The starting design is an antibody Fv that sits against a mostly helical patch of a DUF4180 domain-containing protein from Enterobacterales.

The target sequence: MSYAVQQIHDLCLVVFAEAGPMLKDENDVSLFIAPAFEHEAGMIALPVNRLDATFFQLRSGIAGAVLQKFINYRLRVALLGDITPWLAKSNALQDFVREANRGEQVWFLPSLAELEQRLSA

The starting design: VH: QVQLQQPGAELVKPGASVKLSCKASGYTFTDYNIHWVKQRPGRGLEWIGRIDVEFDFIAYNEKFKSKATLQVDKPSSTAYMQLSSLTSEDSAVYYCARADVSGKISFDYWGQGTTLTVSS VL: QAVVTQESALTTSPGETVTLTCRSSTGAITDGSYVNWVQEKPDHLFTGLIGGTSNRIPGVPARFSGSLIGDKAALTITGGQTEDEAIYFCALKLGKRSVFGGGTKLTVL

The two are predicted to dock like this:
């Protein structure tokens, strides 16, 4: 699985490539935690095209289960890309994304450049 | 109530291998890590390593990388540490201890320890 | 190789407040060092007291508290009792490793 490691201030960040295995549910989480464990990262950045569509269907419970695993390992998560199609279909998802972006644990951002700017402020 | 159950003693010959067990109960085994710790008289505590039960992420103290092998068996809620090529320097009390998966809350519950005697 | 240093021995009396300290050779101890405190009583009886600098493990008496003081970690026993006579270890997470201090023998007279 391809990824890059970056250091921004005191934060070690693992950035996953757009190509690679899907994160379908909490059983796939180890593929993304393993590089963070190896590099002692505090955050991962994951392109949204690596997520199955059920992640964005909140009633599936997939987002909750996946994100809770990352929270338990004290890994911050940035989900990178355009999620407008899913937001248009779900007020619950809009609320979830808005609340997540107000915190520090899970961010939904358009791009790596936006993430880098947010971490550098 | 969280319990980590270890055999009280093991007697082995130099050059042999031994597999020490740590049976967990009273919590969800896969939600936590297991540490292994060595204690010799007058030498304090030495951290050997830790294993993430769910995903098998393992970290070793460099001193023990060629000596110890950590494993888990999820169905039996048991962690194992195998020690190889035993010498008298390996005679000690060995503990397992629990930690959360991040490591922030570590060594919260301990086994009673296994006294390993390597007798020539 | 990181060295974690604790006082070798301290003496206190019932009802007194005592503070044990834990210092790292690699620099200041922070909340990211994941300081944990452990008590050893006779017959190799180990129990966790404090994790994550200041979080008391369930069942641990309120007289035990953890903090950071300057560049050190501290375990404070407020109103010490005779059963608190024990050896106390701190442990730090340094990278992927955990490192124990040498232990402090606390005597309660």
């Amino acid at each position: 699985m391809s990824y890059a490691v970056q250091q921004i201030h005191d934060l070690c960040l693992v950035v996953f490539a757009e190509a690679g295995p899907m994160l379908k549910d909490e059983n796939d989480v180890s593929l993304f935690i393993a590089p963070a464990f190896e590099h002692e990262a505090g955050m991962i950045a994951l392109p949204v095209n690596r997520l199955d569509a059920t992640f964005f269907q909140l009633r599936s419970g997939i987002a909750g289960a996946v994100l809770q695993k990352f929270i338990n390992y004290r890994l911050r998560v940035a989900l990178l890309g355009d999620i407008t199609p899913w937001l248009a279909k779900s007020n619950a998802l809009q609320d979830f994304v808005r609340e997540a972006n107000r915190g520090e644990q899970v961010w939904f951002l358009p791009s790596l450049a936006e993430l880098e700017q947010r971490l550098s402020a | 109530q969280v319990q980590l159950q270890q055999p009280g003693a093991e007697l082995v010959k130099p050059g042999a291998s031994v597999k020490l067990s740590c049976k967990a109960s009273g919590y969800t085994f896969t939600d936590y890590n297991i540490h292994w710790v060595k204690q010799r008289p007058g030498r304090g505590l030495e951290w050997i390593g830790r294993i993430d039960v769910e995903f098998d992420f393992i970290a070793y103290n460099e001193k023990f990388k060629s000596k110890a092998t950590l494993q888990v068996d999820k169905p039996s809620s048991t962690a194992y540490m195998q020690l190889s090529s035993l010498t008298s320097e390996d005679s000690a009390v060995y503990y397992c201890a629990r930690a959360d998966v991040s490591g922030k809350i570590s060594f919260d519950y301990w086994g009673q320890g296994t006294t390993l005697t390597v007798s020539s | 190789q990181a060295v974690v240093t604790q006082e070798s021995a301290l003496t206190t009396s019932p009802g007194e407040t005592v503070t044990l300290t834990c210092r790292s050779s690699t620099g200041a101890i922070t909340d990211g060092s994941y300081v944990n405190w452990v008590q050893e009583k006779p017959d190799h009886l180990f129990t966790g007291l404090i994790g994550g600098t200041s979080n008391r493990i369930p069942g641990v008496p309120a007289r035990f508290s953890g903090s950071l003081i300057g560049d050190k970690a501290a375990l404070t026993i407020t109103g010490g009792q005779t059963e608190d006579e024990a050896i106390y270890f701190c442990a730090l997470k340094l990278g992927k490793r955990s490192v124990f201090g040498g232990g402090t023998k606390l005597t309660v007279l």

Residues are numbered sequentially along each chain. Every structure and binding outcome here is a prediction, with no measurement behind it.

In CDR-H2, VH F55 and F57 cover target S30, I33, A34, F37 and Y73, while VH D52 hydrogen-bonds to target Y73 and VH E54 forms a salt bridge with target K69. In CDR-H3, VH V101 rests on target N72 and Y73, and VH S102 and K104 meet target R74. From CDR-L3, VL K96 reaches target F37, E38 and E40.

This design is our first baseline. A mutant replaces the baseline only if it improves on it; otherwise its mutations are dropped.

## VH R50E+E54R

Should VH R50E+E54R bind worse than the baseline? Yes, it is predicted to bind far worse. VH R50 only grazes target F37, but VH E54 pairs with target K69, and arginine there would face a like charge. That is a plausible culprit, though two charges flip together and no reliable pose emerges.

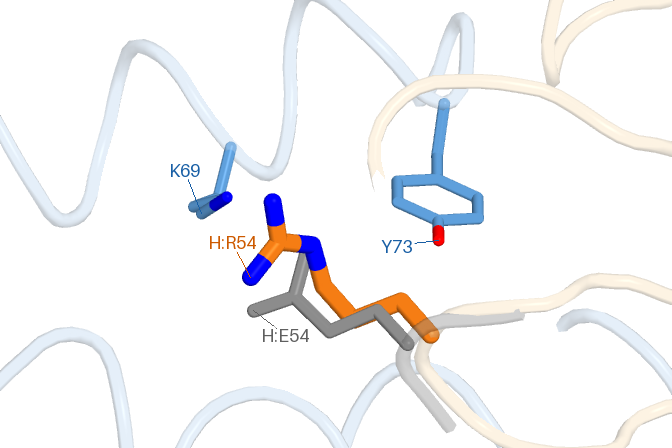
VH E54R beside target K69 and Y73, with the old side chain gray, the new one orange and target residues blue. These views use one predicted model apiece and draw its polar contacts as dashes; only those that persist from model to model count as bonds in the text.

## VH K104I

Does VH K104I favor or disfavor binding? Neither, in the prediction. Isoleucine lies against target R74 as the CDR-H3 lysine does, without the positive charge. Removing that apparent repulsion is not enough, so the baseline stands.

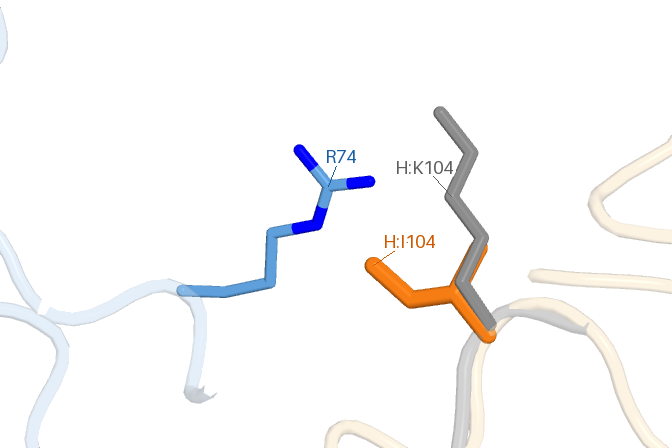
VH K104I with target R74.

## VH I58M+V101N+S102I

True or false: VH I58M+V101N+S102I weakens binding? True, and by a large predicted margin. VH I58 hardly reaches target F37, but asparagine makes the VH V101 contact with target N72 and Y73 polar, and isoleucine lacks the hydroxyl that VH S102 offers target R74. With no dependable pose, the blame cannot be divided.

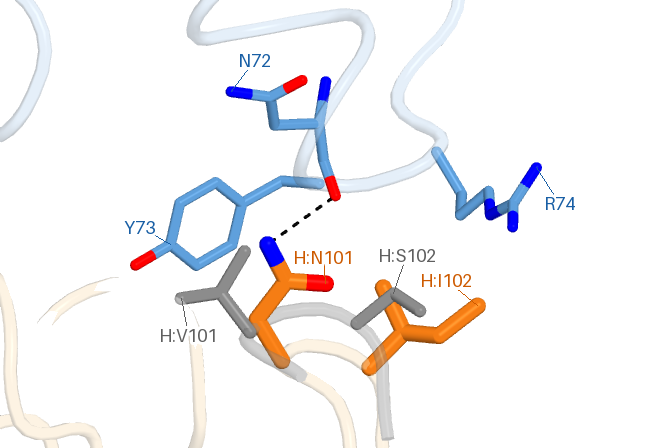
VH S102I and V101N with target N72, Y73 and R74.

## VL Y34D

Does VL Y34D loosen the hold on the target? No, the predicted hold becomes firmer. The CDR-L1 tyrosine only brushes target R74, whereas aspartate forms a salt bridge with it, and VH K104 no longer holds its charge close to that arginine. Better charge pairing probably explains the gain, and this mutant becomes the baseline.

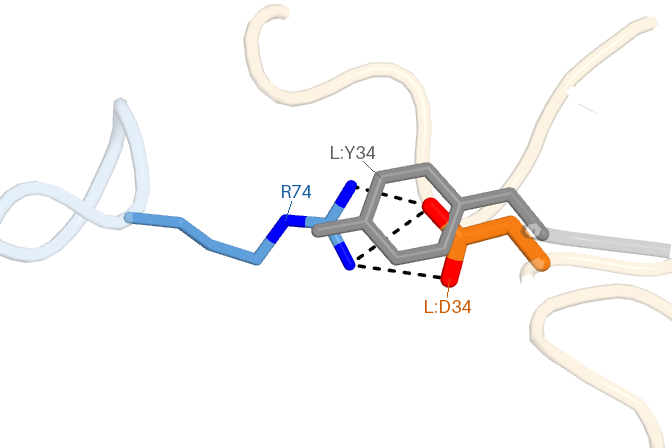
VL Y34D with target R74.

## VL K93D

Would VL K93D hurt binding? Yes, it is predicted to hurt. This CDR-L3 lysine has no lasting contact with the target, and aspartate just skims target R74 without forming a salt bridge. The contacts do not explain the loss.

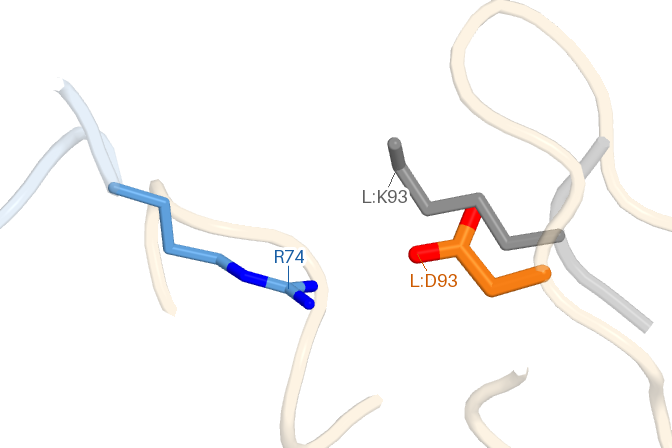
VL K93D with target R74.

## VH I58P

Is VH I58P expected to bind worse than the baseline? Yes, far worse. The isoleucine makes only glancing contact with target F37, yet the mutant has no convincing pose. Proline restricts the backbone and removes its amide hydrogen, which may distort the CDR-H2 stretch carrying VH F55 and F57.

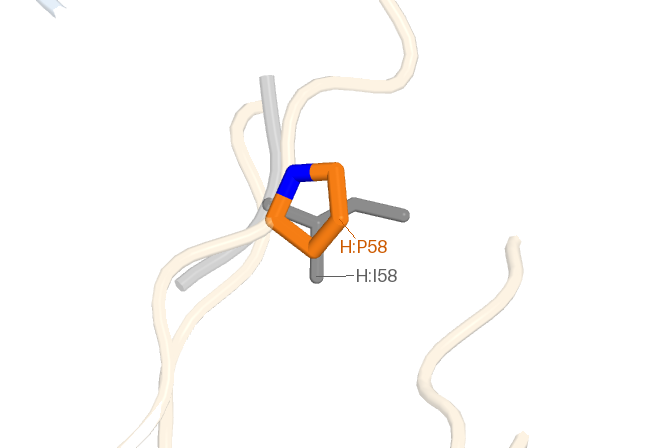
VH I58P, with no target residue near enough to draw.

## VH E54T + VL G95R

Does VH E54T + VL G95R favor or disfavor binding? The prediction strongly disfavors it. Threonine cannot keep the salt bridge to target K69, and arginine adds bulk to CDR-L3 where glycine just grazes target E40. Either could matter, and the complex is too uncertain to tell.

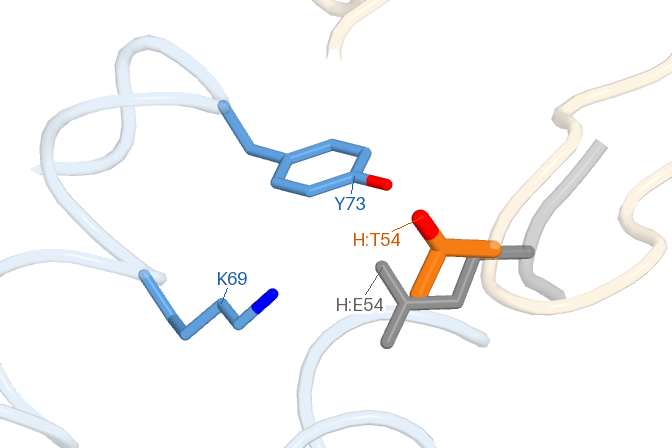
VH E54T with target K69 and Y73.

## VH S102L

True or false: VH S102L binds less well than the baseline? True, predicted binding falls sharply. Serine nestles against target R74 and hydrogen-bonds to it, while leucine yields no reliable pose. A bulky, nonpolar side chain probably fits poorly at this spot.

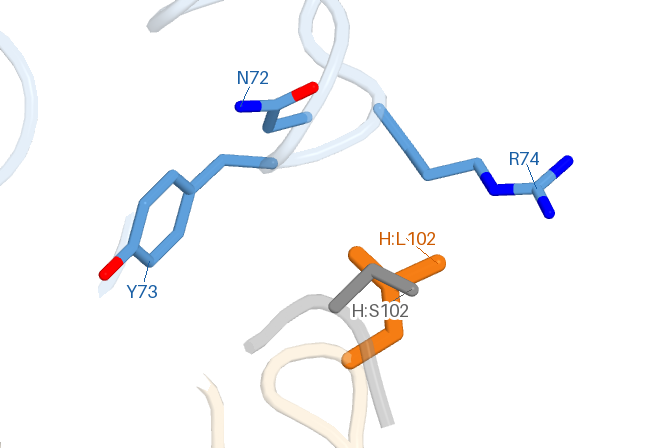
VH S102L with target N72, Y73 and R74.

## VH F57L + VL D34Y+G95P

Does VH F57L + VL D34Y+G95P reduce the hold? Yes, the modeled hold is reduced. VH L57 keeps target A34 and F37 but gives up I33 and Y73, with VH F55 picking up target I33. Restoring VL Y34 removes the salt bridge to target R74, and VH K104 again brings its charge close.

VL P95, like glycine, scarcely meets target E40, but neighboring VL K96 loses its packing on target F37 and E40 and its hydrogen bond to the E38 backbone. Undoing the helpful aspartate likely accounts for part of the decline.

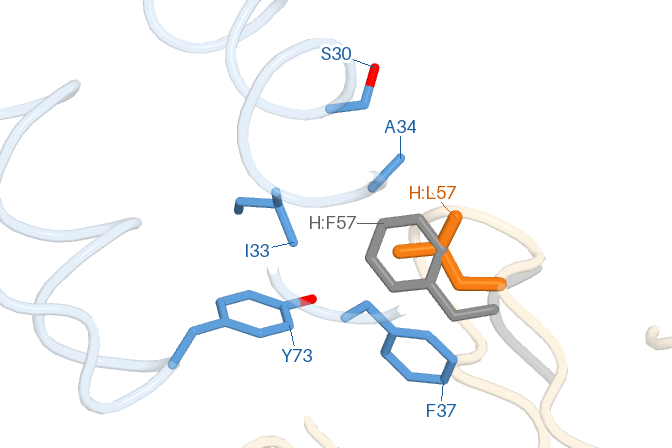
VH F57L with target S30, I33, A34, F37 and Y73.

## VH G103K

Would VH G103K hurt binding? Yes, it is predicted to hurt badly. The glycine sits at the fringe of target R74, and lysine leaves no trustworthy pose. CDR-H3 may need glycine's flexibility or small size, and a positive charge beside arginine is unlikely to help.

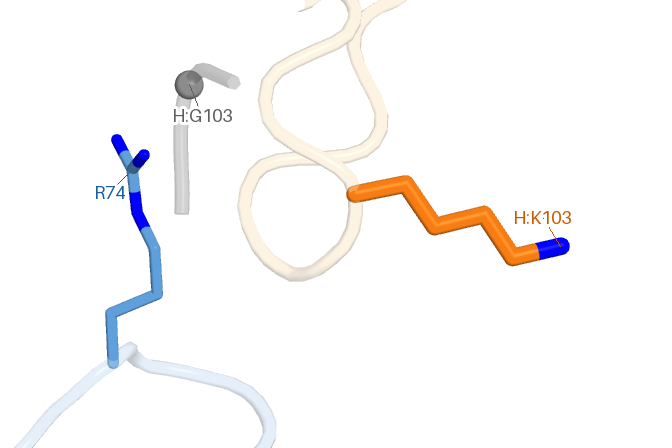
VH G103K with target R74, the mutant laid onto the earlier design's pose.

## VH S102D

Should VH S102D bind worse than the baseline? Yes, the prediction is worse. Aspartate stays against target R74 and trades serine's hydrogen bond for a salt bridge, so the contacts alone do not explain it. Perhaps the site suits only a small side chain.

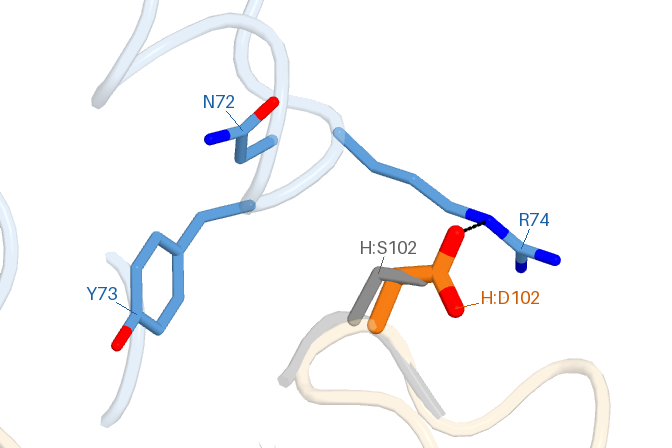
VH S102D with target N72, Y73 and R74.

## VH R50Y+S102Q

Does VH R50Y+S102Q favor or disfavor binding? It disfavors predicted binding. VH Y50 lies on target F37, as the arginine does in this baseline. VH Q102 touches target N72 and R74, hydrogen-bonding to the latter through its own backbone. Meanwhile VH K104 leaves target R74, and VL K96 shifts its hydrogen bond from the target E38 backbone to that of F37. The result fits a preference for a small residue at VH 102, without isolating it.

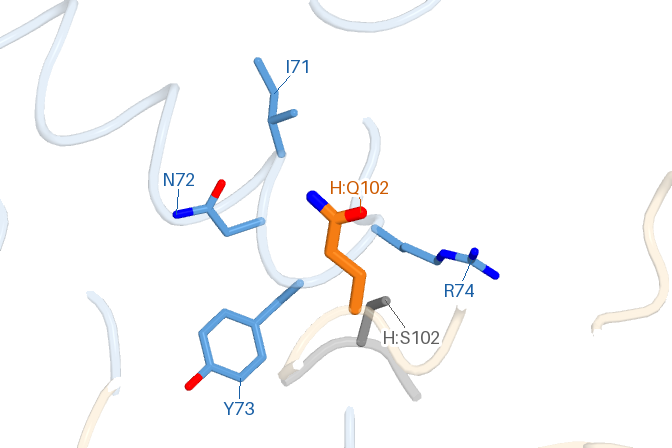
VH S102Q with target I71, N72, Y73 and R74.

## VH E54D+G103Q

True or false: VH E54D+G103Q weakens binding? True, the predicted loss is large. The shorter VH D54 still pairs with target K69, while VH Q103 makes no steady contact. VL K96 gains packing on target E38, but VH F55 loses target V29 and VH S102 loses its hydrogen bond to target R74. With the salt bridge intact, replacing glycine is the likelier cause, though the shorter acid may contribute.

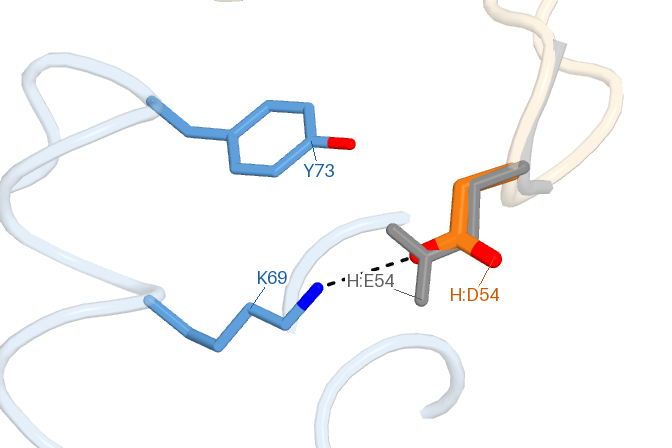
VH E54D with target K69 and Y73.

## VH F55W+F57P + VL G95S

Does VH F55W+F57P + VL G95S loosen the hold? Yes, the predicted hold is much weaker. The two phenylalanines span target V29, S30, I33, A34, F37 and Y73. Tryptophan may crowd that surface and proline may bend CDR-H2, while serine replaces the glycine near target E40. Without a credible pose, these remain guesses.

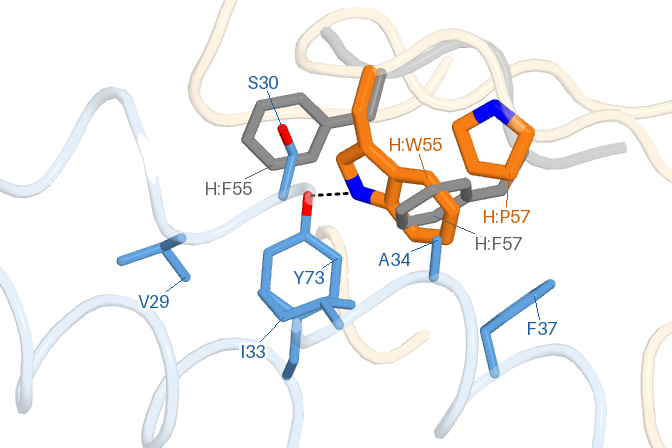
VH F55W and F57P with target V29, S30, I33, A34, F37 and Y73.

## VH F57L+K104E

Would VH F57L+K104E hurt binding? No, it is predicted to help. VH L57 again keeps only target A34 and F37. VH E104 stays against target R74 and adds a salt bridge, while VH S102 loses its hydrogen bond to that residue. Since neutral isoleucine made no difference at VH 104 earlier, the new attraction is a tempting explanation, but neither mutation is tested alone. Both join the baseline.

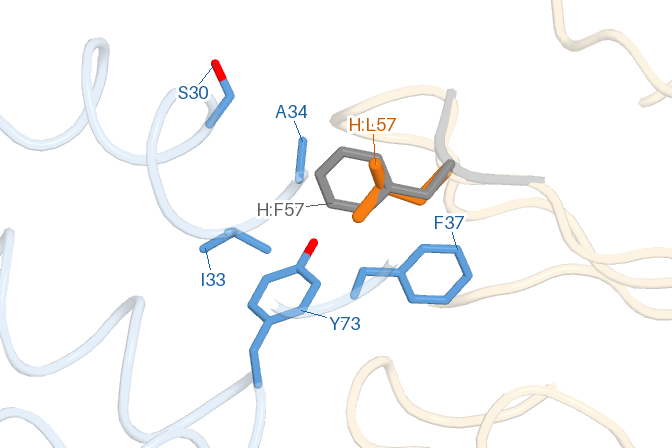
VH F57L with target S30, I33, A34, F37 and Y73.

## VH N33V+A99G + VL R97T

Should VH N33V+A99G + VL R97T bind worse than the baseline? No, it is predicted to bind better. These positions, in CDR-H1, CDR-H3 and CDR-L3, have no persistent target contact before or after, so contacts offer no explanation. They may help the loops settle, and all three carry forward.

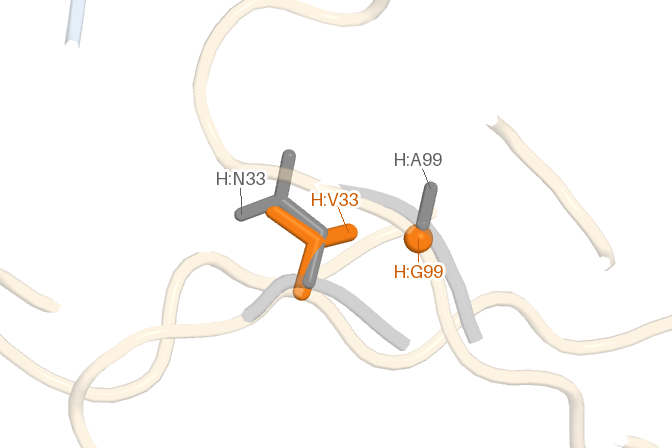
VH N33V and A99G, with no target residue near enough to draw.

## VH L57A

Does VH L57A favor or disfavor binding? The prediction disfavors it. Alanine still touches target A34 and F37, but its surroundings shift. VH V33 and D52 now meet target F37, and VH R50 pairs with target E40. VH V101 loses target N72, and VL K96 loses target F37 and its hydrogen bond to the E38 backbone. Leucine's bulk probably keeps the interface properly seated.

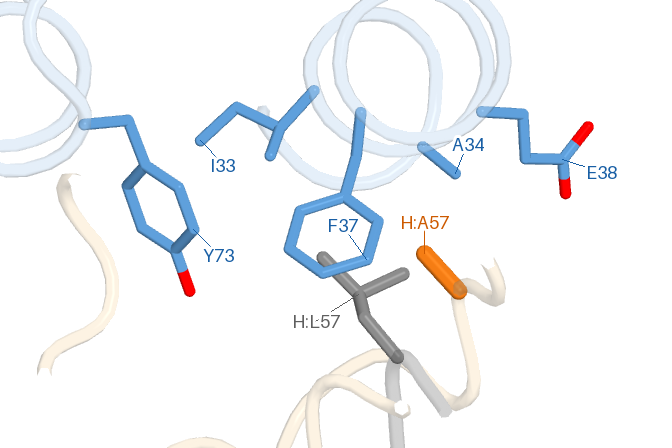
VH L57A with target I33, A34, F37, E38 and Y73.

## What this target wants

The best design carries VH N33V+F57L+A99G+K104E and VL Y34D+R97T. It is predicted to bind far better than the start, with a confidently modeled interface.

Its sequence: VH: QVQLQQPGAELVKPGASVKLSCKASGYTFTDYVIHWVKQRPGRGLEWIGRIDVEFDLIAYNEKFKSKATLQVDKPSSTAYMQLSSLTSEDSAVYYCARGDVSGEISFDYWGQGTTLTVSS VL: QAVVTQESALTTSPGETVTLTCRSSTGAITDGSDVNWVQEKPDHLFTGLIGGTSNRIPGVPARFSGSLIGDKAALTITGGQTEDEAIYFCALKLGKTSVFGGGTKLTVL

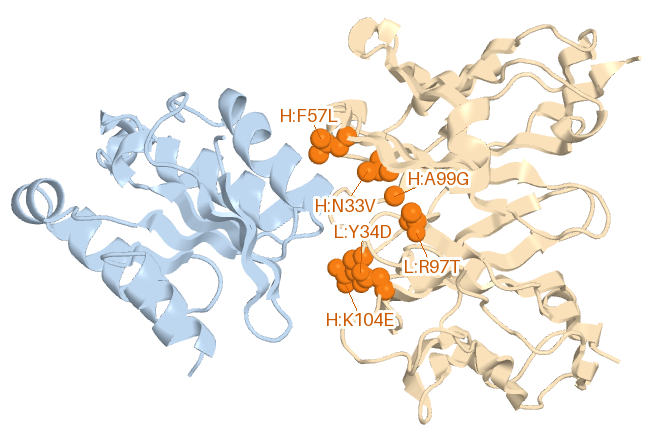
The whole final complex, with the target pale blue, the binder pale orange and side chains that differ from the start as orange spheres.

The predictions favor an acid at VL 34 to pair with target R74, the one gain traced to a single mutation. Glutamate at VH 104 accompanies another gain, though its salt bridge is not among the final model's contacts. Placement matters, since aspartate at VH 102 or VL 93 weakens predicted binding.

The favored design covers the helical surface with hydrophobic side chains: VH F55 on target V29, S30 and Y73, VH L57 on target A34 and F37, and VH V101 on target N72 and Y73. Around them, VH R50 rests on target F37, VH D52 hydrogen-bonds to target Y73, and VH E54 pairs with target K69. VL K96 lies on target F37 and E40 and holds E38 by both a backbone hydrogen bond and a salt bridge.

The predictions also favor keeping VH S102 and G103 small beside target R74. They argue against larger residues at either position, proline at VH 58 and alanine at VH 57. Every mutant that alters VH E54 or VL G95 also fares worse, although always with other mutations alongside.